The target is a DUF2630 family protein from a Solirubrobacterales bacterium.

Target sequence: MTDERTLDRLLEHLRAQVAEARLLEREGAEPAEVEEHRRLVLRLQQQLAYAVRDLLTPTRRPPSARAIPTT

Starting nanobody, numbered sequentially along the chain: QVQLQESGGGSVQAGGSLRLSCVASGSTSGIFARDWYRQAPGKQRELVAGIFSGGSTVYGDFVKGRFTISRDNAKNTVYLQMDSLKPEDTAVYYCAAIALLPSGSFRVYWGHGTQVTVSS

Predicted starting complex, target first:
């Protein structure tokens, strides 16, 4: 099961990266730098989606990229 | 605030097909996942399918290739194509959206549910 500390850490990291991406876009940063942060945001959102789905379906662990997550 | 509305449920014979739709409205910019869940009386809720903002999908093990999730971003709509339906698929089907809020937290929004009934 996903624990609350793991969710809190994912949320903090995601919030920071979304804010950074928005700032870079406003400042006209290099497209490659903006895209790098956008990809990180997508990865964190995917991790968060898996964690939330696990909380919403207590009968099974979700399948993951690591077939048998120990954490 | 996000509002979700399902449609397309109904009764069908075993082996038949249904297509469910879920329209999202309101403040939808923070949504990063759209899911379908189902719950039959006396059973626990289970994930049917999910689609992530980047396009990747997941399916519950029981789906076994029979259902397909898809989306139309211009209409803020996700679909669940349900083929080869079995009586075991009888349930209320709910769409859900997972959103990142401006506060930095997340929220799960639920539709009202649509009944799918599969008779043998």
């Amino acid at each position: 099961m996903t624990d609350e500390r793991t969710l809190d850490r994912l949320l903090e990291h995601l919030r920071a990266q979304v804010a950074e991406a928005r700032l870079l876009e406003r400042e006209g940063a290099e497209p490659a730098e903006v895209e790098e942060h956008r990809r990180l945001v997508l990865r964190l959102q995917q991790q968060l989606a898996y964690a939330v789905r696990d909380l919403l379906t207590p009968t099974r662990r979700p399948p993951s990229a690591r077939a048998i997550p120990t954490t | 605030q996000v509002q979700l509305q399902e449609s397309g449920g109904g009764s069908v014979q075993a082996g038949g097909s249904l297509r469910l739709s879920c329209v999202a409205s309101g403040s939808t910019s923070g949504i990063f996942a759209r899911d379908w869940y189902r719950q039959a009386p006396g059973k626990q809720r289970e994930l049917v399918a999910g689609i992530f903002s980047g396009g990747s999908t997941v399916y519950g093990d029981f789906v076994k290739g029979r259902f397909t999730i898809s989306r139309d971003n211009a209409k803020n709509t996700v679909y669940l194509q349900m083929d080869s339906l079995k009586p075991e698929d009888t349930a209320v089907y709910y769409c859900a959206a997972i959103a990142l809020l401006p506060s930095g937290s997340f929220r799960v929004y639920w539709g009202h549910g649509t009944q799918v009934t599969v008779s043998s």

All the structures and outcomes here are model predictions, and none has been checked by experiment.

The first step is R107E, in the binder's CDR3, and the variant should come out level with the starting design. Neither the arginine nor the glutamate keeps a steady contact with the target, so reversing the charge probably has little to act on. The starting design remains the parent, the best design so far and the one on which the next change is made.

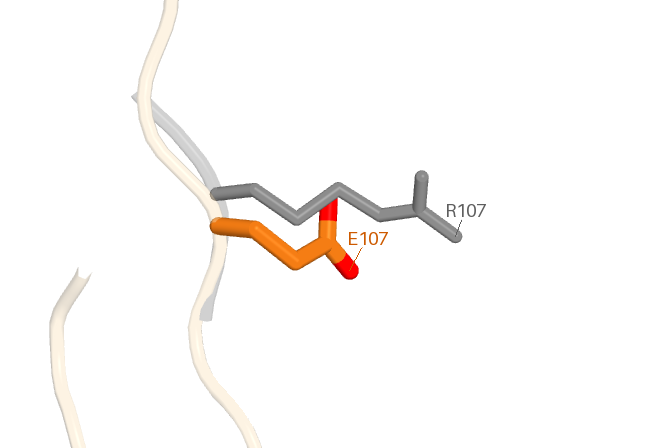
R107E, with no target residue near enough to draw; in the close-ups, the old side chain is gray, the new one orange and target residues blue. Dashes in these pictures mark polar contacts in a single prediction; the text follows the consensus of the predictions, so the two can differ.

With A33L in CDR1, the predicted interaction suffers. The alanine only grazes target A49 and R53, while the leucine rests against both. However, binder S56 loses its hydrogen bond to target Q46, and binder V58 comes away from target Y50. The extra bulk seems to gain local contact by pushing CDR2 out of place, and the alanine stays.

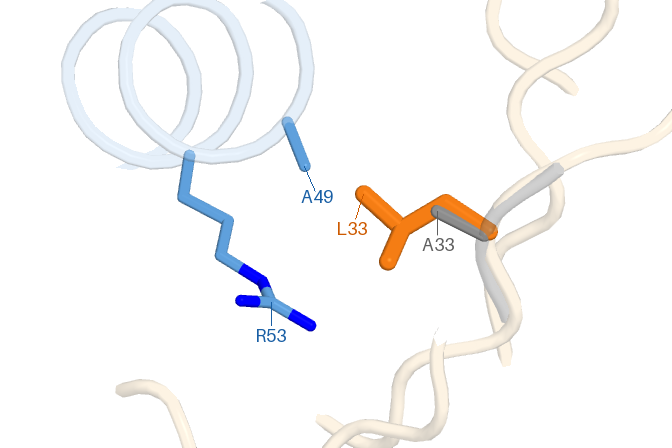
A33L beside target A49 and R53.

For D35V, also in CDR1, predicted binding goes down sharply. In the parent, the aspartate lies against target R53 and forms a salt bridge with it. Valine has no charge to offer the arginine, which is the likely cause. The variant cannot be placed reliably on the target, so its own contacts are unknown. D35 is retained.

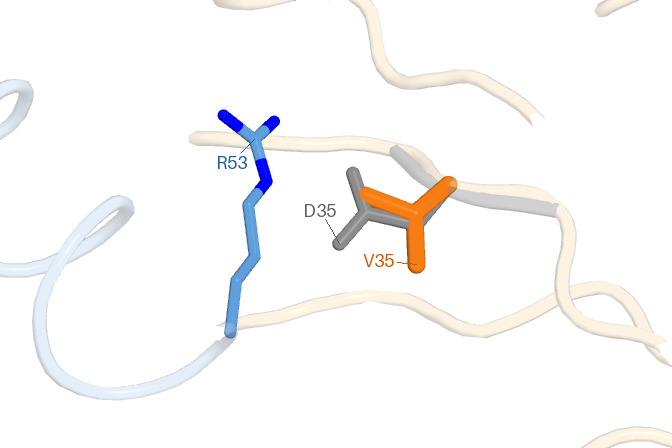
D35V near target R53, with the variant laid onto the parent's pose.

The F52D variant, changed in CDR2, should bind more tightly than the parent. The phenylalanine lies across target L42, Q45 and Q46, whereas the aspartate only brushes Q46 and R53. Meanwhile, binder V58 gains contact with target R53. A small acidic group may suit this polar, positively charged patch better than an aromatic ring, although no new salt bridge appears. F52D is carried forward in the new parent.

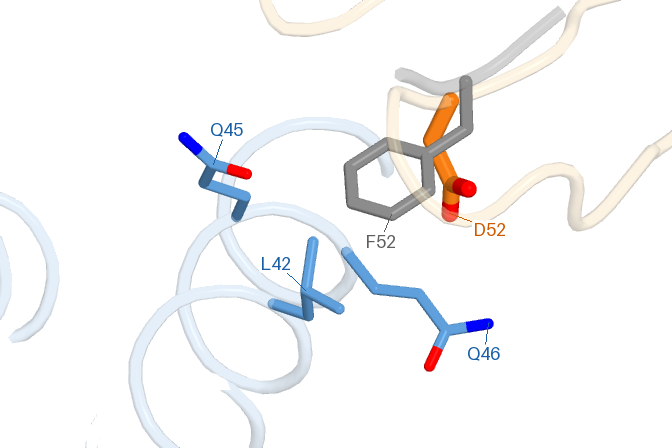
F52D with target L42, Q45 and Q46.

If F106L in CDR3 is tested, it should come out ahead of the parent. The phenylalanine touches target L7, L11 and V52. Leucine keeps L11 and picks up I68, in the target's C-terminal tail. More of that tail joins the interface: binder R107 meets P69, binder V108 makes a backbone-to-backbone hydrogen bond with P69, and binder W110 meets T70. The smaller side chain may fit the hydrophobic surface better while leaving room for the tail. The parent now carries F52D and F106L.

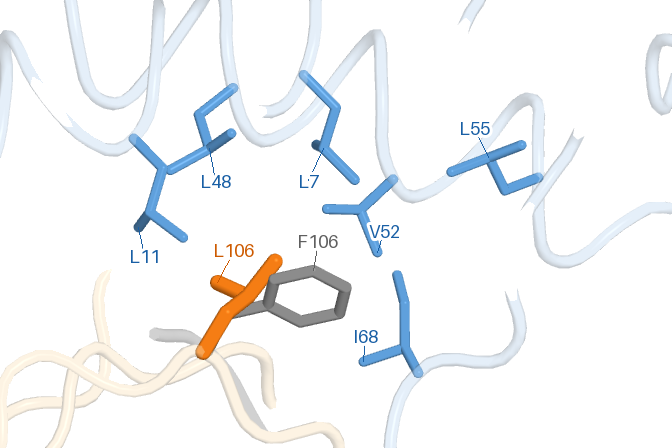
F106L among target L7, L11, L48, V52, L55 and I68.

The modelled interaction is essentially unaffected by I51T in CDR2. Isoleucine has only a glancing contact with target R53. With threonine, the backbone at this position hydrogen-bonds to R53, and binder D52 settles against target Q46. These additions bring no clear benefit, so the parent keeps I51.

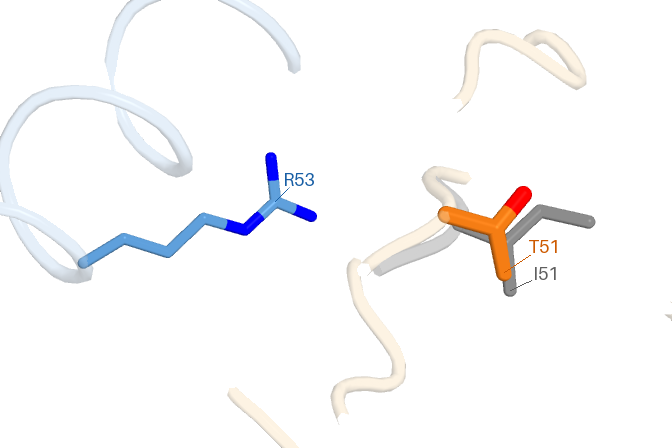
I51T next to target R53.

With F32I in CDR1, expected binding goes down. The phenylalanine covers target Q45, L48 and A49 along one helix, and isoleucine reaches Q45 and L48 but misses A49. A new hydrogen bond from binder D52 to target Q46 and a contact between binder L106 and target L48 do not make up the difference. The broad, flat ring probably fills this site better than a shorter branched chain, and F32 stays.

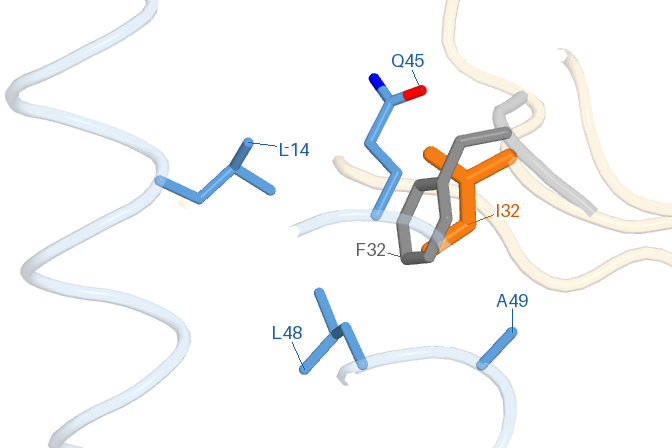
F32I with target L14, Q45, L48 and A49.

The G104K variant, in CDR3, should bind less tightly than the parent. Both residues hydrogen-bond to target R15 through their backbone. The lysine also lies along R15, and it brings its positive charge close to target R22. Repulsion in this arginine-rich area is a plausible cause, and the loop may also miss the backbone freedom of glycine. The change is dropped.

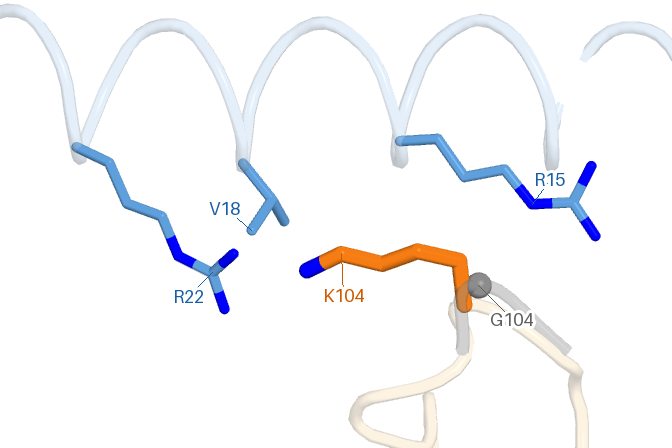
G104K near target R15, V18 and R22.

R107I should come out level with the parent. Now that the tail is part of the interface, binder R107 touches target P69 and hydrogen-bonds to its backbone. Isoleucine keeps the contact without the bond. Elsewhere, the backbone of binder W110 gains a hydrogen bond to target T71, and binder Y37 loses touch with target T57. Either these shifts offset each other or they matter little, and the parent is unchanged.

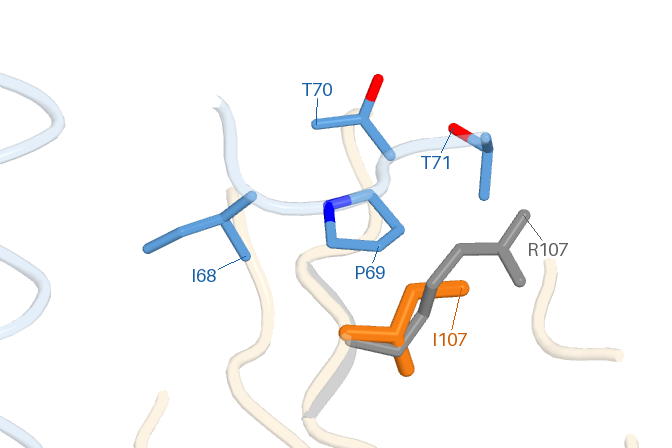
R107I alongside target I68, P69, T70 and T71.

The predicted interaction suffers when D52Y puts a ring back into CDR2. Where the aspartate only skims target Q46 and R53, tyrosine presses against Q46, A49 and R53 and hydrogen-bonds to R53. Binder L106 also reaches target L48, but binder V58 loses target R53. Both aromatic residues tried here trail aspartate, and both lack that V58 contact. This suggests that small size, negative charge or both matter more than direct contact, and D52 stays.

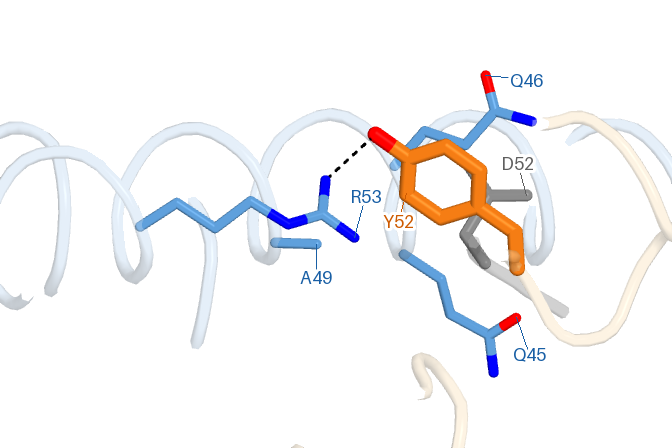
D52Y with target Q45, Q46, A49 and R53.

For S56V in CDR2, predicted binding stays put. The serine hydrogen-bonds to target Q46, and valine simply leans on the same residue. Glutamine has both a polar tip and a nonpolar stretch of side chain, which may be why either kind of partner works. The parent keeps serine.

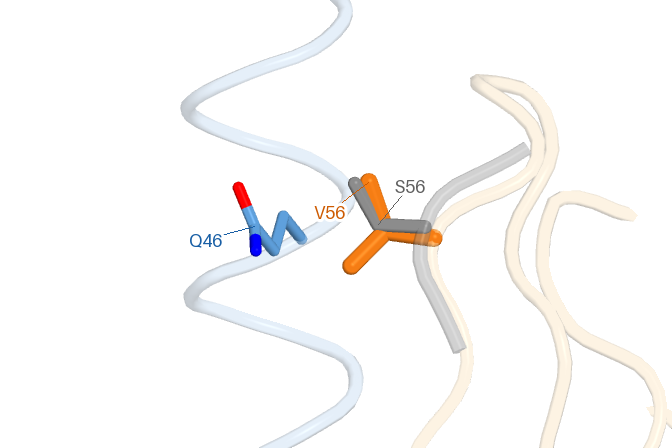
S56V beside target Q46.

The S53N variant, also in CDR2, should bind about as well as the parent. Serine and asparagine each form a hydrogen bond with target Q45. One small polar group apparently stands in for the other, and the change is not adopted.

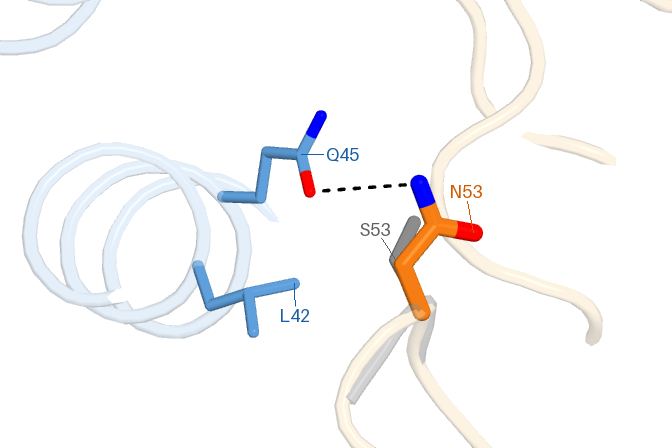
S53N with target L42 and Q45.

If Y109T in CDR3 is tested, it should finish about even with the parent. The tyrosine rests on target T71, which threonine hardly reaches, and binder R107 also loses its close contact with target P69. Giving up these contacts at the end of the tail costs nothing evident, so they probably contribute little. Y109 remains.

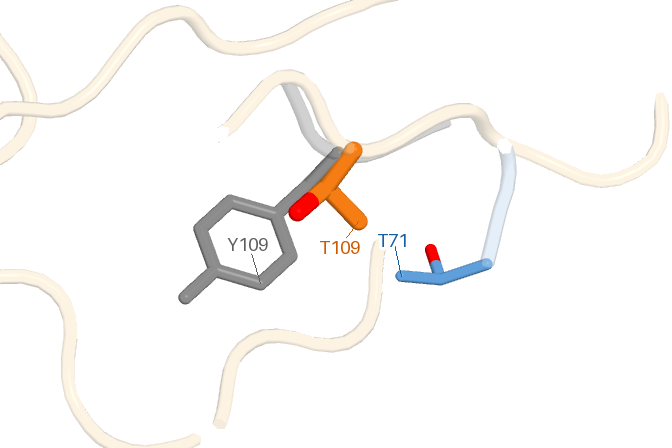
Y109T next to target T71.

The computed interaction is about the same with R107N. The arginine's contact and hydrogen bond with target P69 give way to an equivalent pairing between asparagine and target T70, again involving the target's backbone. Binder D52 also moves against target Q46. The tail seems able to meet this position in more than one way, and the parent stays as it is.

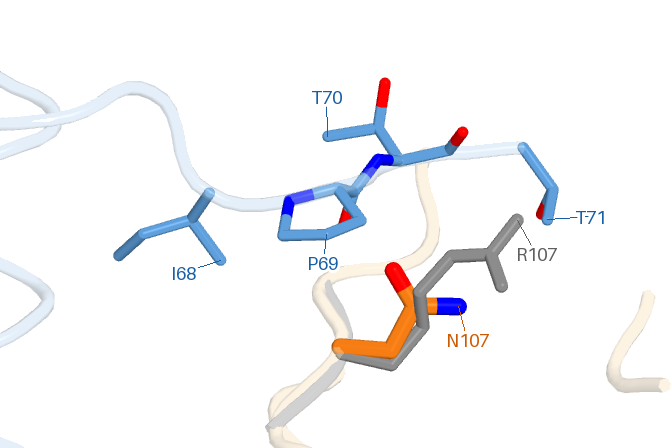
R107N alongside target I68, P69, T70 and T71.

When R107E is tried again, this time with F52D and F106L in place, predicted binding holds steady. The glutamate gives up the arginine's hold on target P69 and finds no stable partner. Binder L106 also loses target I68, binder V108 loses its backbone bond to target P69, and binder W110 loses target T70. Since so much tail contact can go without a clear penalty, the benefit of F106L may owe more to its fit against the helices than to the tail. R107 is kept.

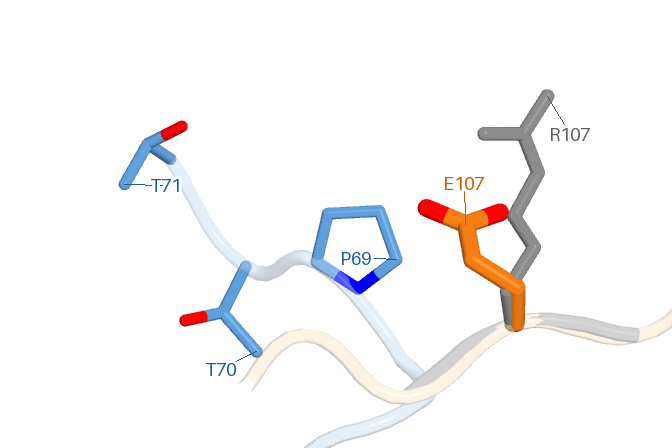
R107E with target P69, T70 and T71.

The G50D variant, in CDR2, should bind far less tightly than the parent. Glycine is only just in reach of target R53, and the aspartate makes only faint contact with target A49. More tellingly, the salt bridge between binder D35 and target R53 disappears. An added acid might seem a good match for the arginine, but here it probably crowds or repels the existing partner. G50 stays.

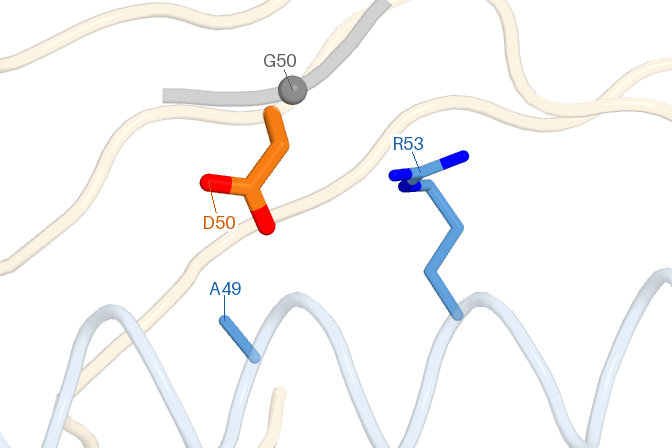
G50D near target A49 and R53.

F32Y should come out far behind the parent. Tyrosine touches the same target residues as phenylalanine: Q45, L48 and A49. Binder D52 gains a hydrogen bond to target Q46 and binder L106 reaches target V52, while binder Y37 loses target T57. These contacts do not explain so large a drop. One possibility is that the added hydroxyl has no room or no polar partner in a snug, mostly nonpolar site. The parent keeps F32.

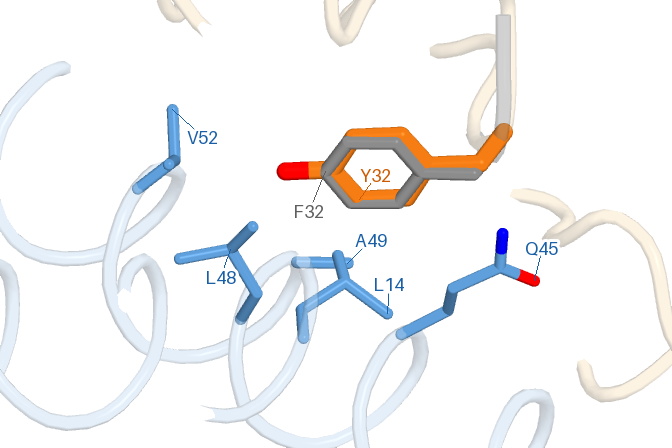
F32Y among target L14, Q45, L48, A49 and V52.

The predicted interaction suffers badly with G50F. Unlike glycine, the ring makes full contact with target Y50 and R53, and binder L106 gains target L48. In exchange, binder V58 loses target R53, and the tail contacts from binder L106 to I68 and from binder V108 to P69 disappear. With both an acidic and an aromatic replacement doing much worse, the simplest reading is that target R53 needs the space glycine leaves open. The change is dropped.

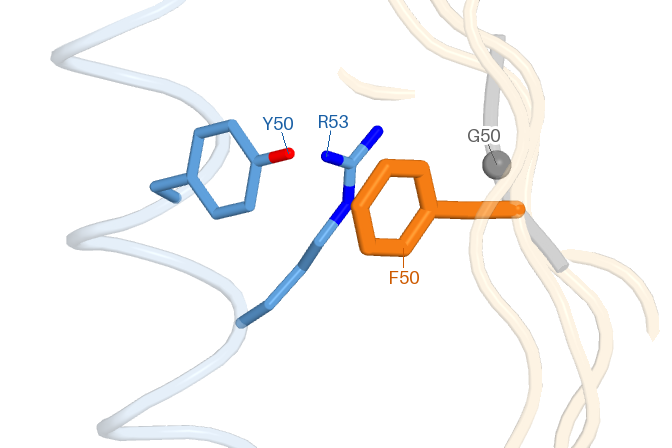
G50F with target Y50 and R53.

For I51E, expected binding stays about where it is. Glutamate, like isoleucine, only grazes target R53 and forms no salt bridge with it. Binder D52 gains contact with target Q46, while binder L106, R107 and V108 lose their hold on target I68 and P69. The side chain at position 51 appears to have little role at the interface, and the tail again looks dispensable. The parent is unchanged.

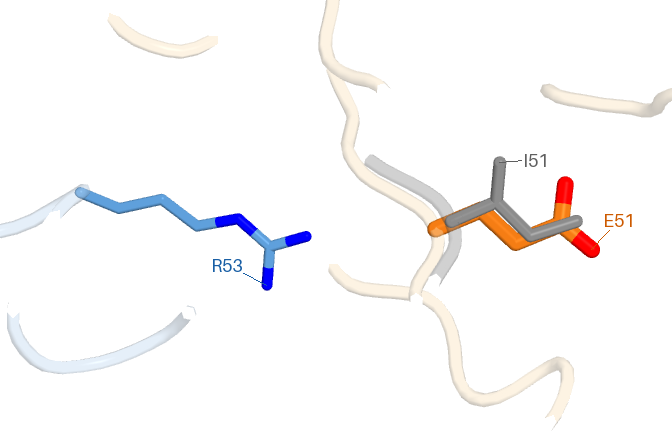
I51E next to target R53.

The best design overall carries F52D and F106L. It is predicted to bind far better than the starting nanobody, and its interface is modelled with confidence.

Final sequence: QVQLQESGGGSVQAGGSLRLSCVASGSTSGIFARDWYRQAPGKQRELVAGIDSGGSTVYGDFVKGRFTISRDNAKNTVYLQMDSLKPEDTAVYYCAAIALLPSGSLRVYWGHGTQVTVSS

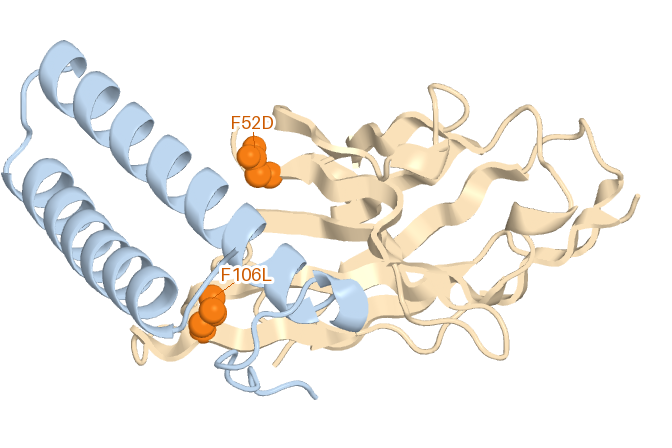
The whole final complex, with the target in pale blue, the binder in pale orange and the side chains that differ from the start as orange spheres.

The predictions favor a binder built around target R53. That arginine wants an acidic partner at binder position 35 and the open space of a glycine at position 50, with binder L47 and V58 lying against it. Nearby, aspartate does better at binder position 52 than either phenylalanine or tyrosine, and alanine does better than leucine at position 33.

Along the target's helices, the predictions favor nonpolar side chains of the right size. Phenylalanine is the best residue tried at binder position 32, over target Q45, L48 and A49, and leucine beats phenylalanine at binder position 106, against target L11. In the final model, binder I98 covers target A49 and V52, binder L100 meets target L14 and R15, and binder Y37, V108 and W110 gather around target L56. Binder Q44 and R45 hydrogen-bond to the target backbone at T59 and L56, respectively. These supporting residues are never varied, so their individual importance is unknown.

There is more freedom at the edges. Binder position 53 accepts serine or asparagine opposite target Q45, position 56 accepts serine or valine opposite target Q46, and positions 51, 107 and 109 tolerate every replacement tried. Contacts with the target's tail, from I68 to T71, come and go with little predicted effect.

The changes to avoid are those that break the salt bridge to target R53, add bulk around it, shrink the ring at binder position 32 or give it a hydroxyl, or put a positive charge at binder position 104 near target R15 and R22. Extra contact alone is a poor guide here: A33L, D52Y and G50F each touch the target more closely at the changed position, and each is predicted to weaken binding.